The target was the addiction module toxin RelE, from Archaea.

Target sequence: MSWSVELTERAFRDLGSLDPVVGRRVVAKLEEAAGNPSRFFARLVGSDEFRMRVGDYRVLAILAHEMKVIVVARIEHRSRVYARR

Starting nanobody, numbered sequentially: EVQLLESGGGLVQAGDSLRLSCAASGRIDEDYAIGWFRQAPGKEREFVAAIIPGTSIRYYADSVKGRFTISRDNAKNTVYLQMNSLKPEDTAIYYCAAVWFHNGRGPDEPEAYDYWGQGTQVTVSS

Modelled complex:
């Protein structure tokens, strides 16, 4: 049973601000997650938000189970204090 | 080059449903989003909804959430806007538009859109 994905205005802007290669990976991962959100999103402690990792980025969303919608709130780079690459 | 053609507009009564179609000619690559805007007399164009073709990824303006649904028929290269529970406030010319979504702009910024259709009139009588 497949869910749909909705972006907030913030999430749409975040997606468009990513390097296109990264943006396409996020889109592909969201499509995969729509088929089984619980396998990709984990709930943040003390929050109604869920997190999915895509490389060095995380996708933050609300999972609206009644309507079967993943509502993406924002896409953030994981802060890295050190460059180890 | 992309050309967009809207159809399905008309005159309906409040509470009715209407389905708009946006047929794209030419190739819209996977990096474009397709959206709907509307413009009532004396007002600026207002964003309605957008979809990233080939995906389930969508965005809706708050004013239409729960009433309108955007969808795509991949076989026909066509995007649809299903409008339910129509109100007189929904009266406008509806435009289909396409934007390269890797531009860091919001979906509600008409100036960012690369291609536009000619529009189709929707009139909702009270």
């Amino acid at each position: 049973m497949s869910w749909s994905v909705e972006l907030t205005e913030r999430a749409f802007r975040d997606l468009g601000s990513l390097d296109p290669v990264v943006g396409r990976r996020v889109v592909a991962k969201l499509e995969e997650a729509a088929g089984n959100p619980s396998r990709f999103f984990a709930r943040l402690v003390g929050s109604d938000e869920f997190r999915m990792r895509v490389g060095d980025y995380r996708v933050l969303a609300i999972l609206a189970h009644e309507m079967k919608v993943i509502v993406v709130a924002r896409i953030e780079h994981r802060s890295r204090v050190y460059a180890r690459r | 080059e992309v050309q967009l053609l809207e159809s399905g507009g008309g005159l309906v009564q409040a509470g009715d449903s209407l389905r708009l179609s946006c047929a794209a000619s030419g190739r819209i690559d996977e990096d474009y989003a397709i959206g709907w805007f509307r413009q009532a007399p004396g007002k600026e164009r207002e964003f309605v909804a957008a979809i990233i073709p080939g995906t389930s990824i969508r965005y809706y303006a708050d004013s239409v959430k729960g009433r309108f649904t955007i969808s795509r028929d991949n076989a026909k290269n066509t995007v649809y806007l299903q409008m339910n529970s129509l109100k007189p406030e929904d009266t406008a010319i509806y435009y289909c538009a396409a934007v390269w979504f890797h531009n860091g702009r919001g979906p509600d910024e008409p100036e960012a859109y690369d291609y536009w259709g000619q529009g189709t009139q929707v009139t909702v009588s009270s």

All complexes were modeled, and all binding outcomes are predictions from those models rather than measurements.

## Mutant 1

F101L/H102W, compared with the starting design, was predicted to enhance affinity. In CDR3, H102 had reached only target P20, whereas W102 also covered L15, G23 and R24. L101 retained target F12 and L15 but released V27. The larger ring probably filled this helical surface better. This mutant became the incumbent.

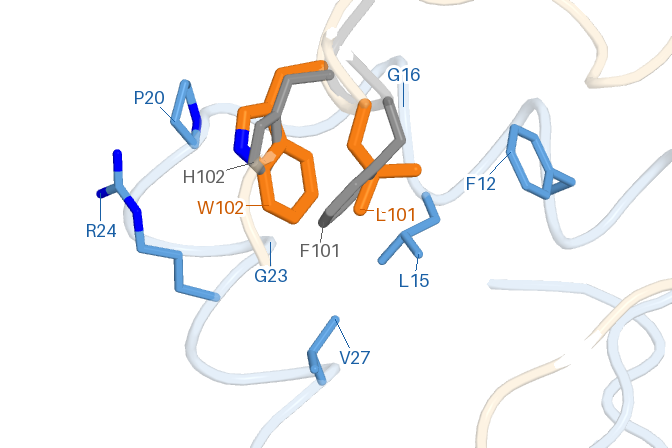
F101L/H102W near target F12, L15, P20 and R24, with old side chains gray, new ones orange and target residues blue. Dashes in these pictures mark polar contacts in a single prediction; only those that persist from model to model count as bonds in the text.

## Mutant 2

The binder bearing R58K/W102Y was predicted to engage the target more tightly than the incumbent. K58 in CDR2 preserved the main-chain hydrogen bonds to target strand residues V5 and L7. Y102 still covered target L15, P20 and G23 and added a plausibly helpful hydrogen bond to the R24 backbone. Binder W100 gained target P20, while binder T55 withdrew from E31. Both mutations were carried forward.

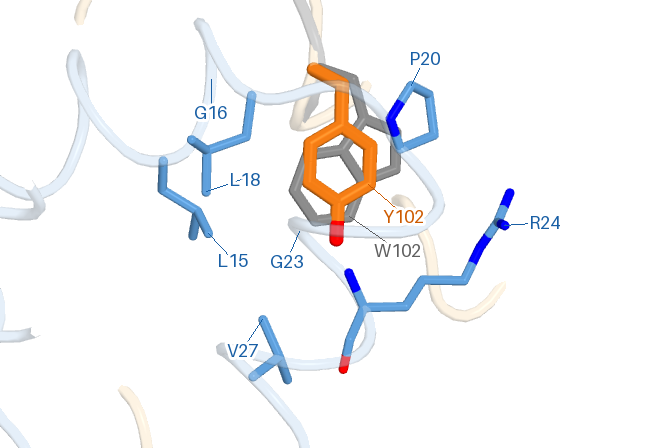
W102Y beside target L15, P20, G23 and R24.

## Mutant 3

For D31E/K58I/W100L/N103L, predicted affinity fell far below the incumbent's. No reliable complex emerged, so the cause could not be assigned. The replaced residues had supplied a salt bridge to target R24 (D31), strand pairing (K58), packing against target P20 (W100) and a glancing contact with target G16 (N103).

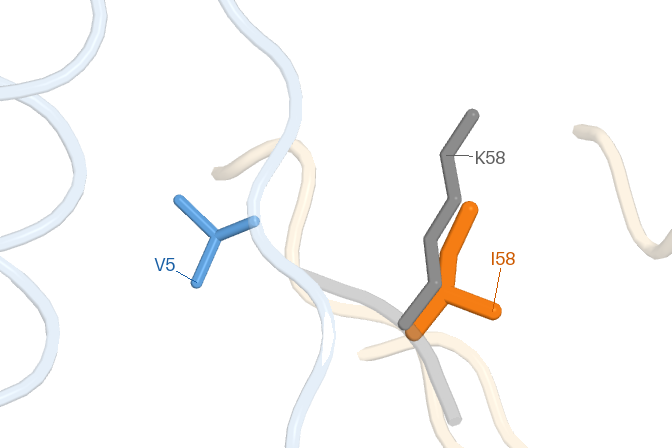
K58I next to target V5.

## Mutant 4

Y102T/N103D was predicted to reduce affinity sharply relative to the incumbent, and its binding mode was uncertain. Threonine is probably too short to span target L15, P20 and G23 as Y102 had, although the new charge near target G16 may also have contributed.

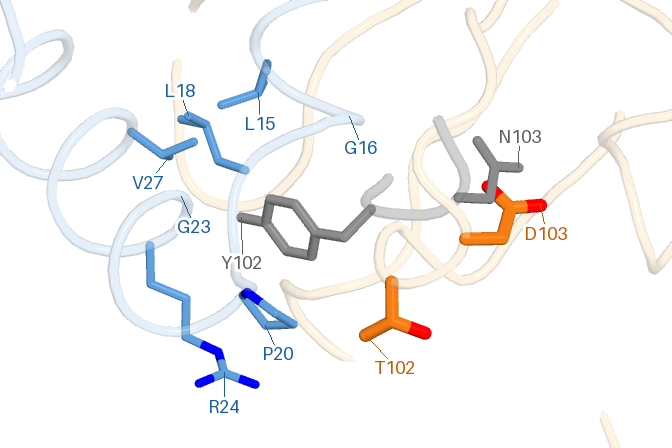
Y102T/N103D overlaid on the incumbent's pose, near target L15, G16, P20 and R24.

## Mutant 5

The binder bearing T55S/S56G/I57T/Y102V was expected to bind far less tightly than the incumbent and could not be placed with confidence. Binder S56 had hydrogen-bonded to target V5 and E31, and binder I57 had nestled among V5, L7, V27 and L30. Shrinking these residues together with Y102 may have undermined both the CDR2 and CDR3 footholds.

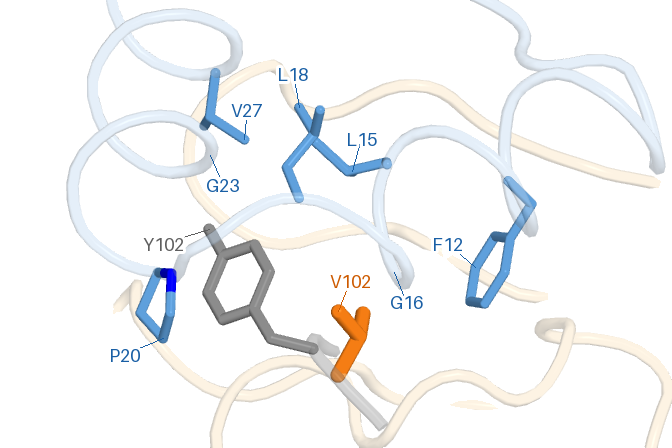
Y102V superposed on the incumbent's pose, near target L15, P20 and G23.

## Mutant 6

With I34L/R105A, predicted affinity stayed near the incumbent's level. Position 34 in CDR1 made no persistent target contact in either form. R105 had only grazed target F12 and R13, and A105 still grazed F12, suggesting that the arginine contributed little. The incumbent was kept.

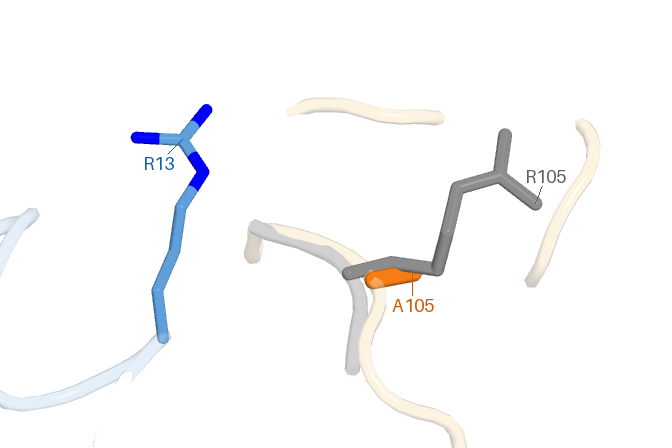
R105A beside target R13.

## Mutant 7

Y102H/G106T, compared with the incumbent, was predicted to weaken binding greatly. H102 contacted only target P20, giving up L15, G23 and the bond to R24, and binder W100 lost P20. New packing by T106 on target E9 and R13, and by binder A33 on F12, did not compensate. The result again suggested a need for a large ring at 102.

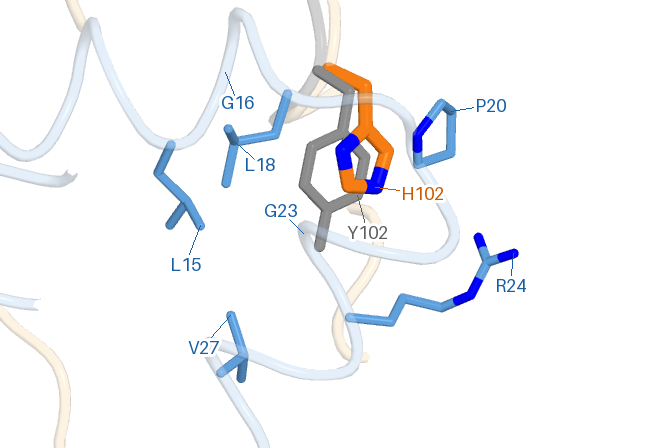
Y102H facing target L15, P20, G23 and R24.

## Mutant 8

The I57Y/K58R binder was predicted to engage the target much more weakly than the incumbent. Y57 merely brushed target V5 and L7, abandoning V27 and L30, and the hydrogen bonds from binder positions 56 and 58 disappeared. Because R58 had paired with the strand in earlier designs, the likelier cause was a tyrosine too bulky for the hydrophobic site between target strand and helix.

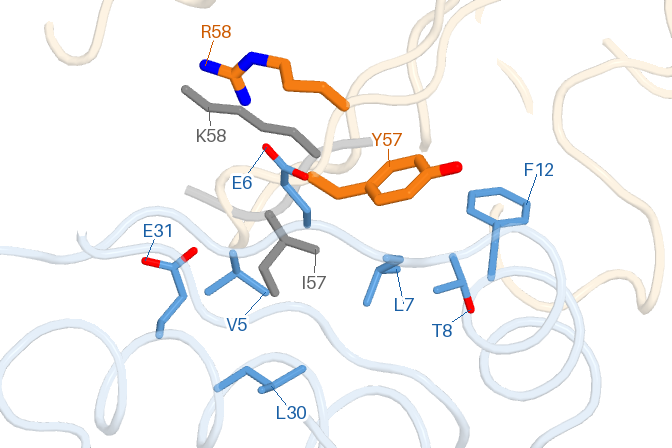
I57Y/K58R along target V5, L7, L30 and E31.

## Mutant 9

For D31E/L101M, computed affinity was greatly diminished versus the incumbent. Binder E31 maintained the salt bridge to target R24, but M101 left target F12 and only skimmed G16. Binder S56 lost its bond to V5, while binder T55 regained target E31. Methionine may have fitted poorly, although these shifts did not clearly explain so large a drop.

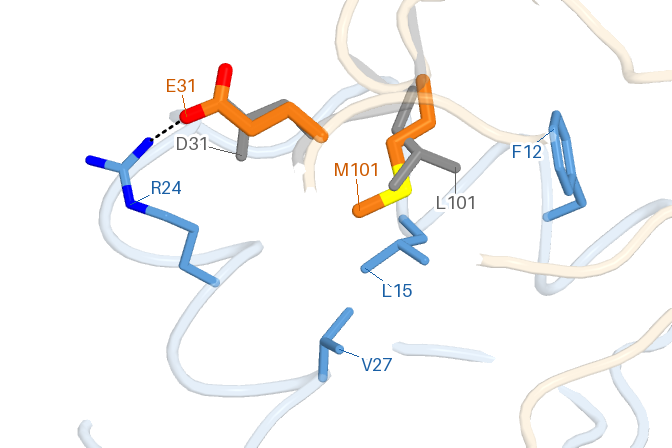
D31E/L101M near target F12, L15, R24 and V27.

## Mutant 10

G54R/Y102L/G104T/P107I was predicted to lower affinity steeply from the incumbent's, and yielded no dependable binding mode. G54 had lain at the interface margin, by target E31. The other mutations removed the ring at 102, a glycine whose backbone bonded to target G16, and a proline resting on target F12. Altered CDR3 geometry was one possible cause.

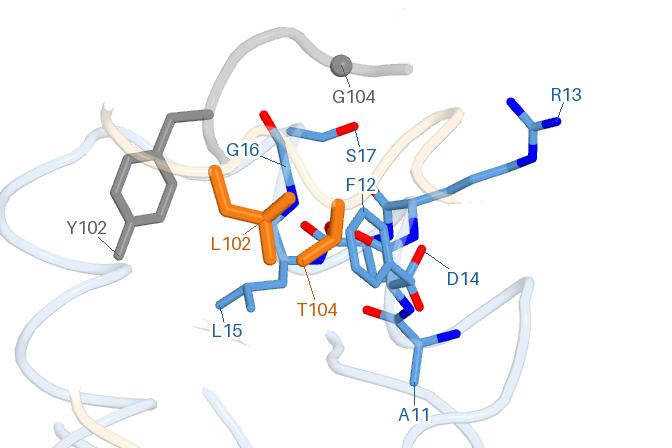
Y102L/G104T laid onto the incumbent's pose, near target F12, L15 and G16.

## Mutant 11

The binder bearing Y102F/G104V was expected to bind less tightly than the incumbent. F102 covered target L15, P20, G23 and R24 but, lacking a hydroxyl, made no hydrogen bond. V104 lost the main-chain bond to target G16, perhaps because a branched residue restricts the loop more than glycine does. Either loss could have mattered.

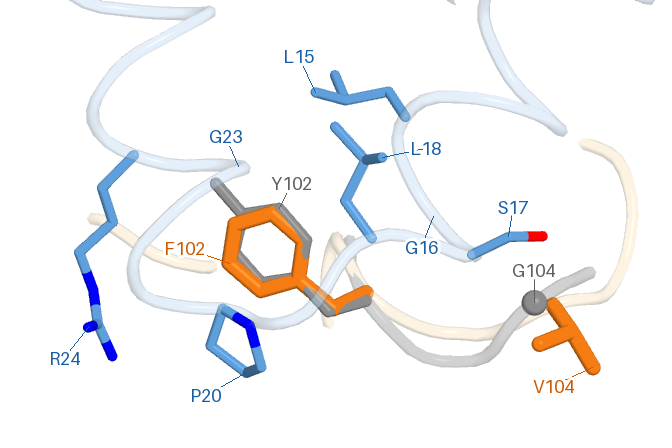
Y102F/G104V beside target L15, G16, P20 and R24.

## Mutant 12

With Y59F/L101V, predicted affinity was essentially unchanged from the incumbent. F59 in CDR2 kept target T8 and E9 and added L7, V101 exchanged target F12 for L15, and binder Y102 gained a bond to the G23 backbone. Both positions appeared to tolerate related nonpolar side chains. Neither mutation was adopted.

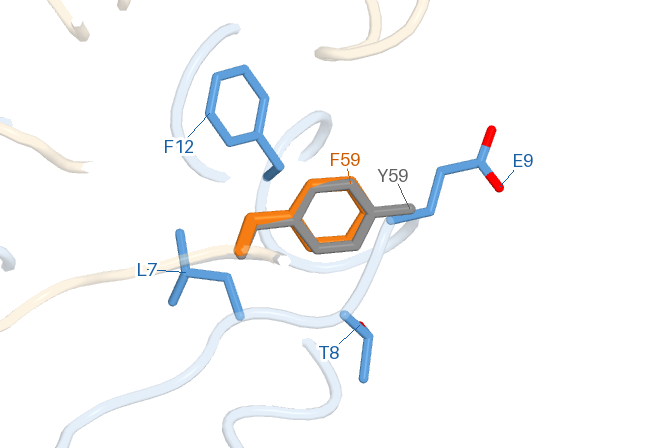
Y59F against target L7, T8, E9 and F12.

## Mutant 13

S56I/D108Y, compared with the incumbent, was predicted to reduce affinity. I56 kept the backbone bond to target V5 but replaced hydrogen bonding to target E31 with simple packing. Y108 removed a like-charge pairing with target E9 and lay against it, while binder I52 and L101 gained nonpolar contacts. Placing a hydrophobic group against the E31 carboxylate may have outweighed these gains.

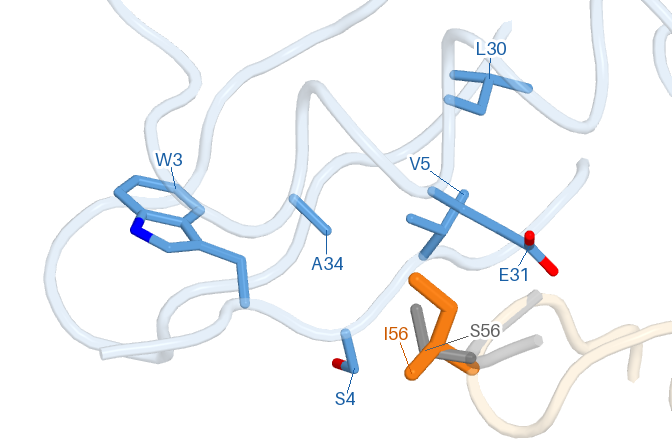
S56I near target V5, L30 and E31.

## Mutant 14

The binder bearing T55S/Y59L/V99R/D114L was predicted to engage the target more tightly than the incumbent. L59 moved from target T8 and E9 to the nonpolar L7 and F12. R99 in CDR3, where valine had made no lasting contact, also reached F12, as did binder A33. S55 settled against target E31, and L114 stayed off the interface. Binder L101 gained L15 and binder P107 gained E9, although binder S56 lost its bond to V5. Fuller burial of target F12 was a plausible explanation, but no mutation was isolated. This mutant became the incumbent.

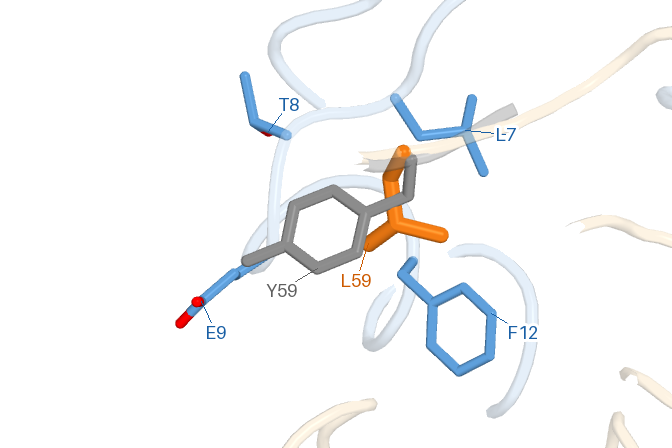
Y59L beside target L7, T8, E9 and F12.

## Mutant 15

For D31Y/S55Y/K58L/R99Y, predicted affinity dropped far below the new incumbent's. Y31 traded the salt bridge with target R24 for a hydrogen bond and packing, and Y99 scarcely reached target F12. Y55 spread over target V27, A28 and E31, and L58 preserved strand pairing. Binder L59 shifted off L7, and binder N103 lost a backbone bond that it made to G16 in the incumbent. The added bulk may have disturbed the fit while sacrificing a favorable charge pair.

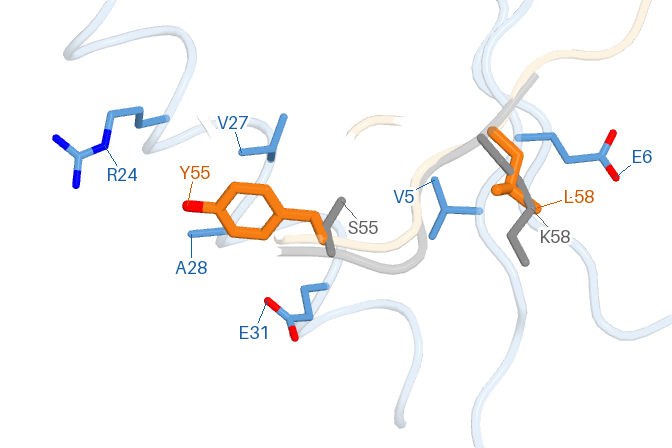
S55Y/K58L near target V5, E6, V27, A28 and E31.

## Mutant 16

I57V/Y102F/N103F/G106K was predicted to lower affinity relative to the incumbent. The shorter V57 retained target V5 and L7 but no longer reached V27 or L30, although binder I52 picked up V27. F102 lost target L15 and the bond to R24, F103 lost the bond to target G16, and K106 remained peripheral. Both loops thus appeared to grip less completely.

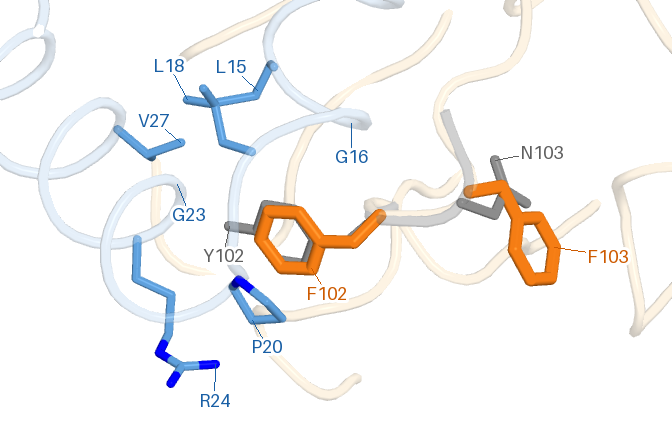
Y102F/N103F facing target L15, G16, P20 and G23.

## Mutant 17

The I57N/R105Y binder was expected to bind less tightly than the incumbent. N57 kept only target V5 from the hydrophobic cluster, while Y105, like arginine, only skirted target F12 and R13. Binder I52 gained L7 and F12, binder A33 lost F12, and binder S55 switched from packing to hydrogen bonding with target E31. A polar amide in the nonpolar site was the likelier liability.

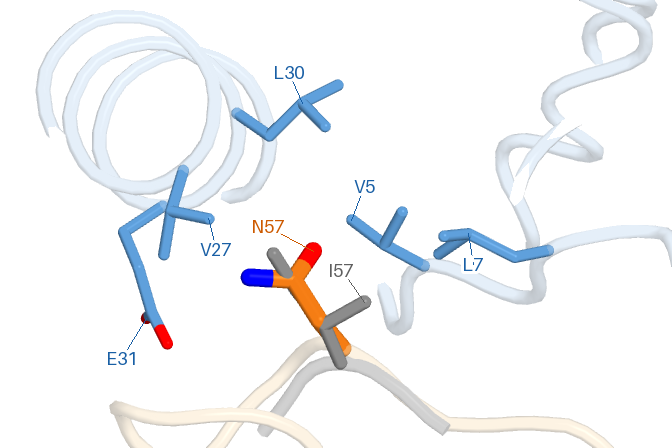
I57N among target V5, L7, V27 and L30.

## Final design and target preferences

Mutant 14 was the best design overall, with a confidently modeled interface and far higher predicted affinity than the start. It carried T55S/R58K/Y59L/V99R/F101L/H102Y/D114L.

Final sequence: EVQLLESGGGLVQAGDSLRLSCAASGRIDEDYAIGWFRQAPGKEREFVAAIIPGSSIKLYADSVKGRFTISRDNAKNTVYLQMNSLKPEDTAIYYCAARWLYNGRGPDEPEAYLYWGQGTQVTVSS

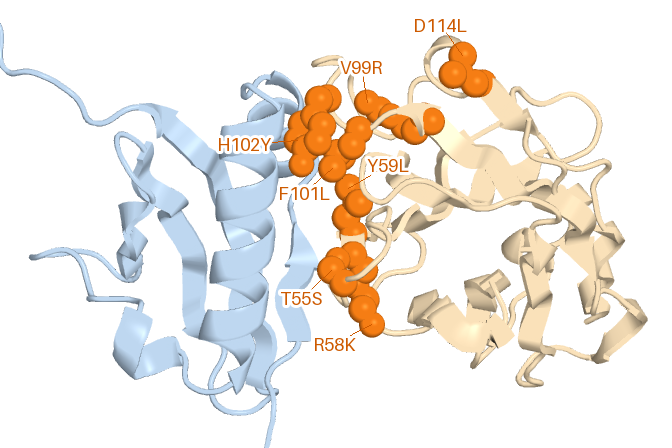
The final complex, with the target pale blue, the binder pale orange and side chains differing from the start as orange spheres.

Because mutations were always combined, the preferences at individual positions were inferences. In CDR2, the predictions favored isoleucine at 57, filling the site formed by target V5, L7, V27 and L30; every mutant with a larger, smaller or polar replacement fared worse. They also favored main-chain pairing of position 58 with target V5 and L7, and small polar residues at 55 and 56 beside target E31.

In CDR3, the predictions favored a large aromatic residue at 102 across target L15, P20 and G23, preferably tyrosine with its bond to the R24 backbone, supported by binder W100. They favored enclosing target F12 with binder A33, L59, R99, L101 and P107, and keeping binder N103 and G104 bonded to target G16. In CDR1, they favored retaining D31 opposite target R24.

Changes to avoid, on this computed evidence, were shrinking the ring at 102, replacing I57 or G104, and placing a hydrophobic residue at 56 against the target's carboxylate.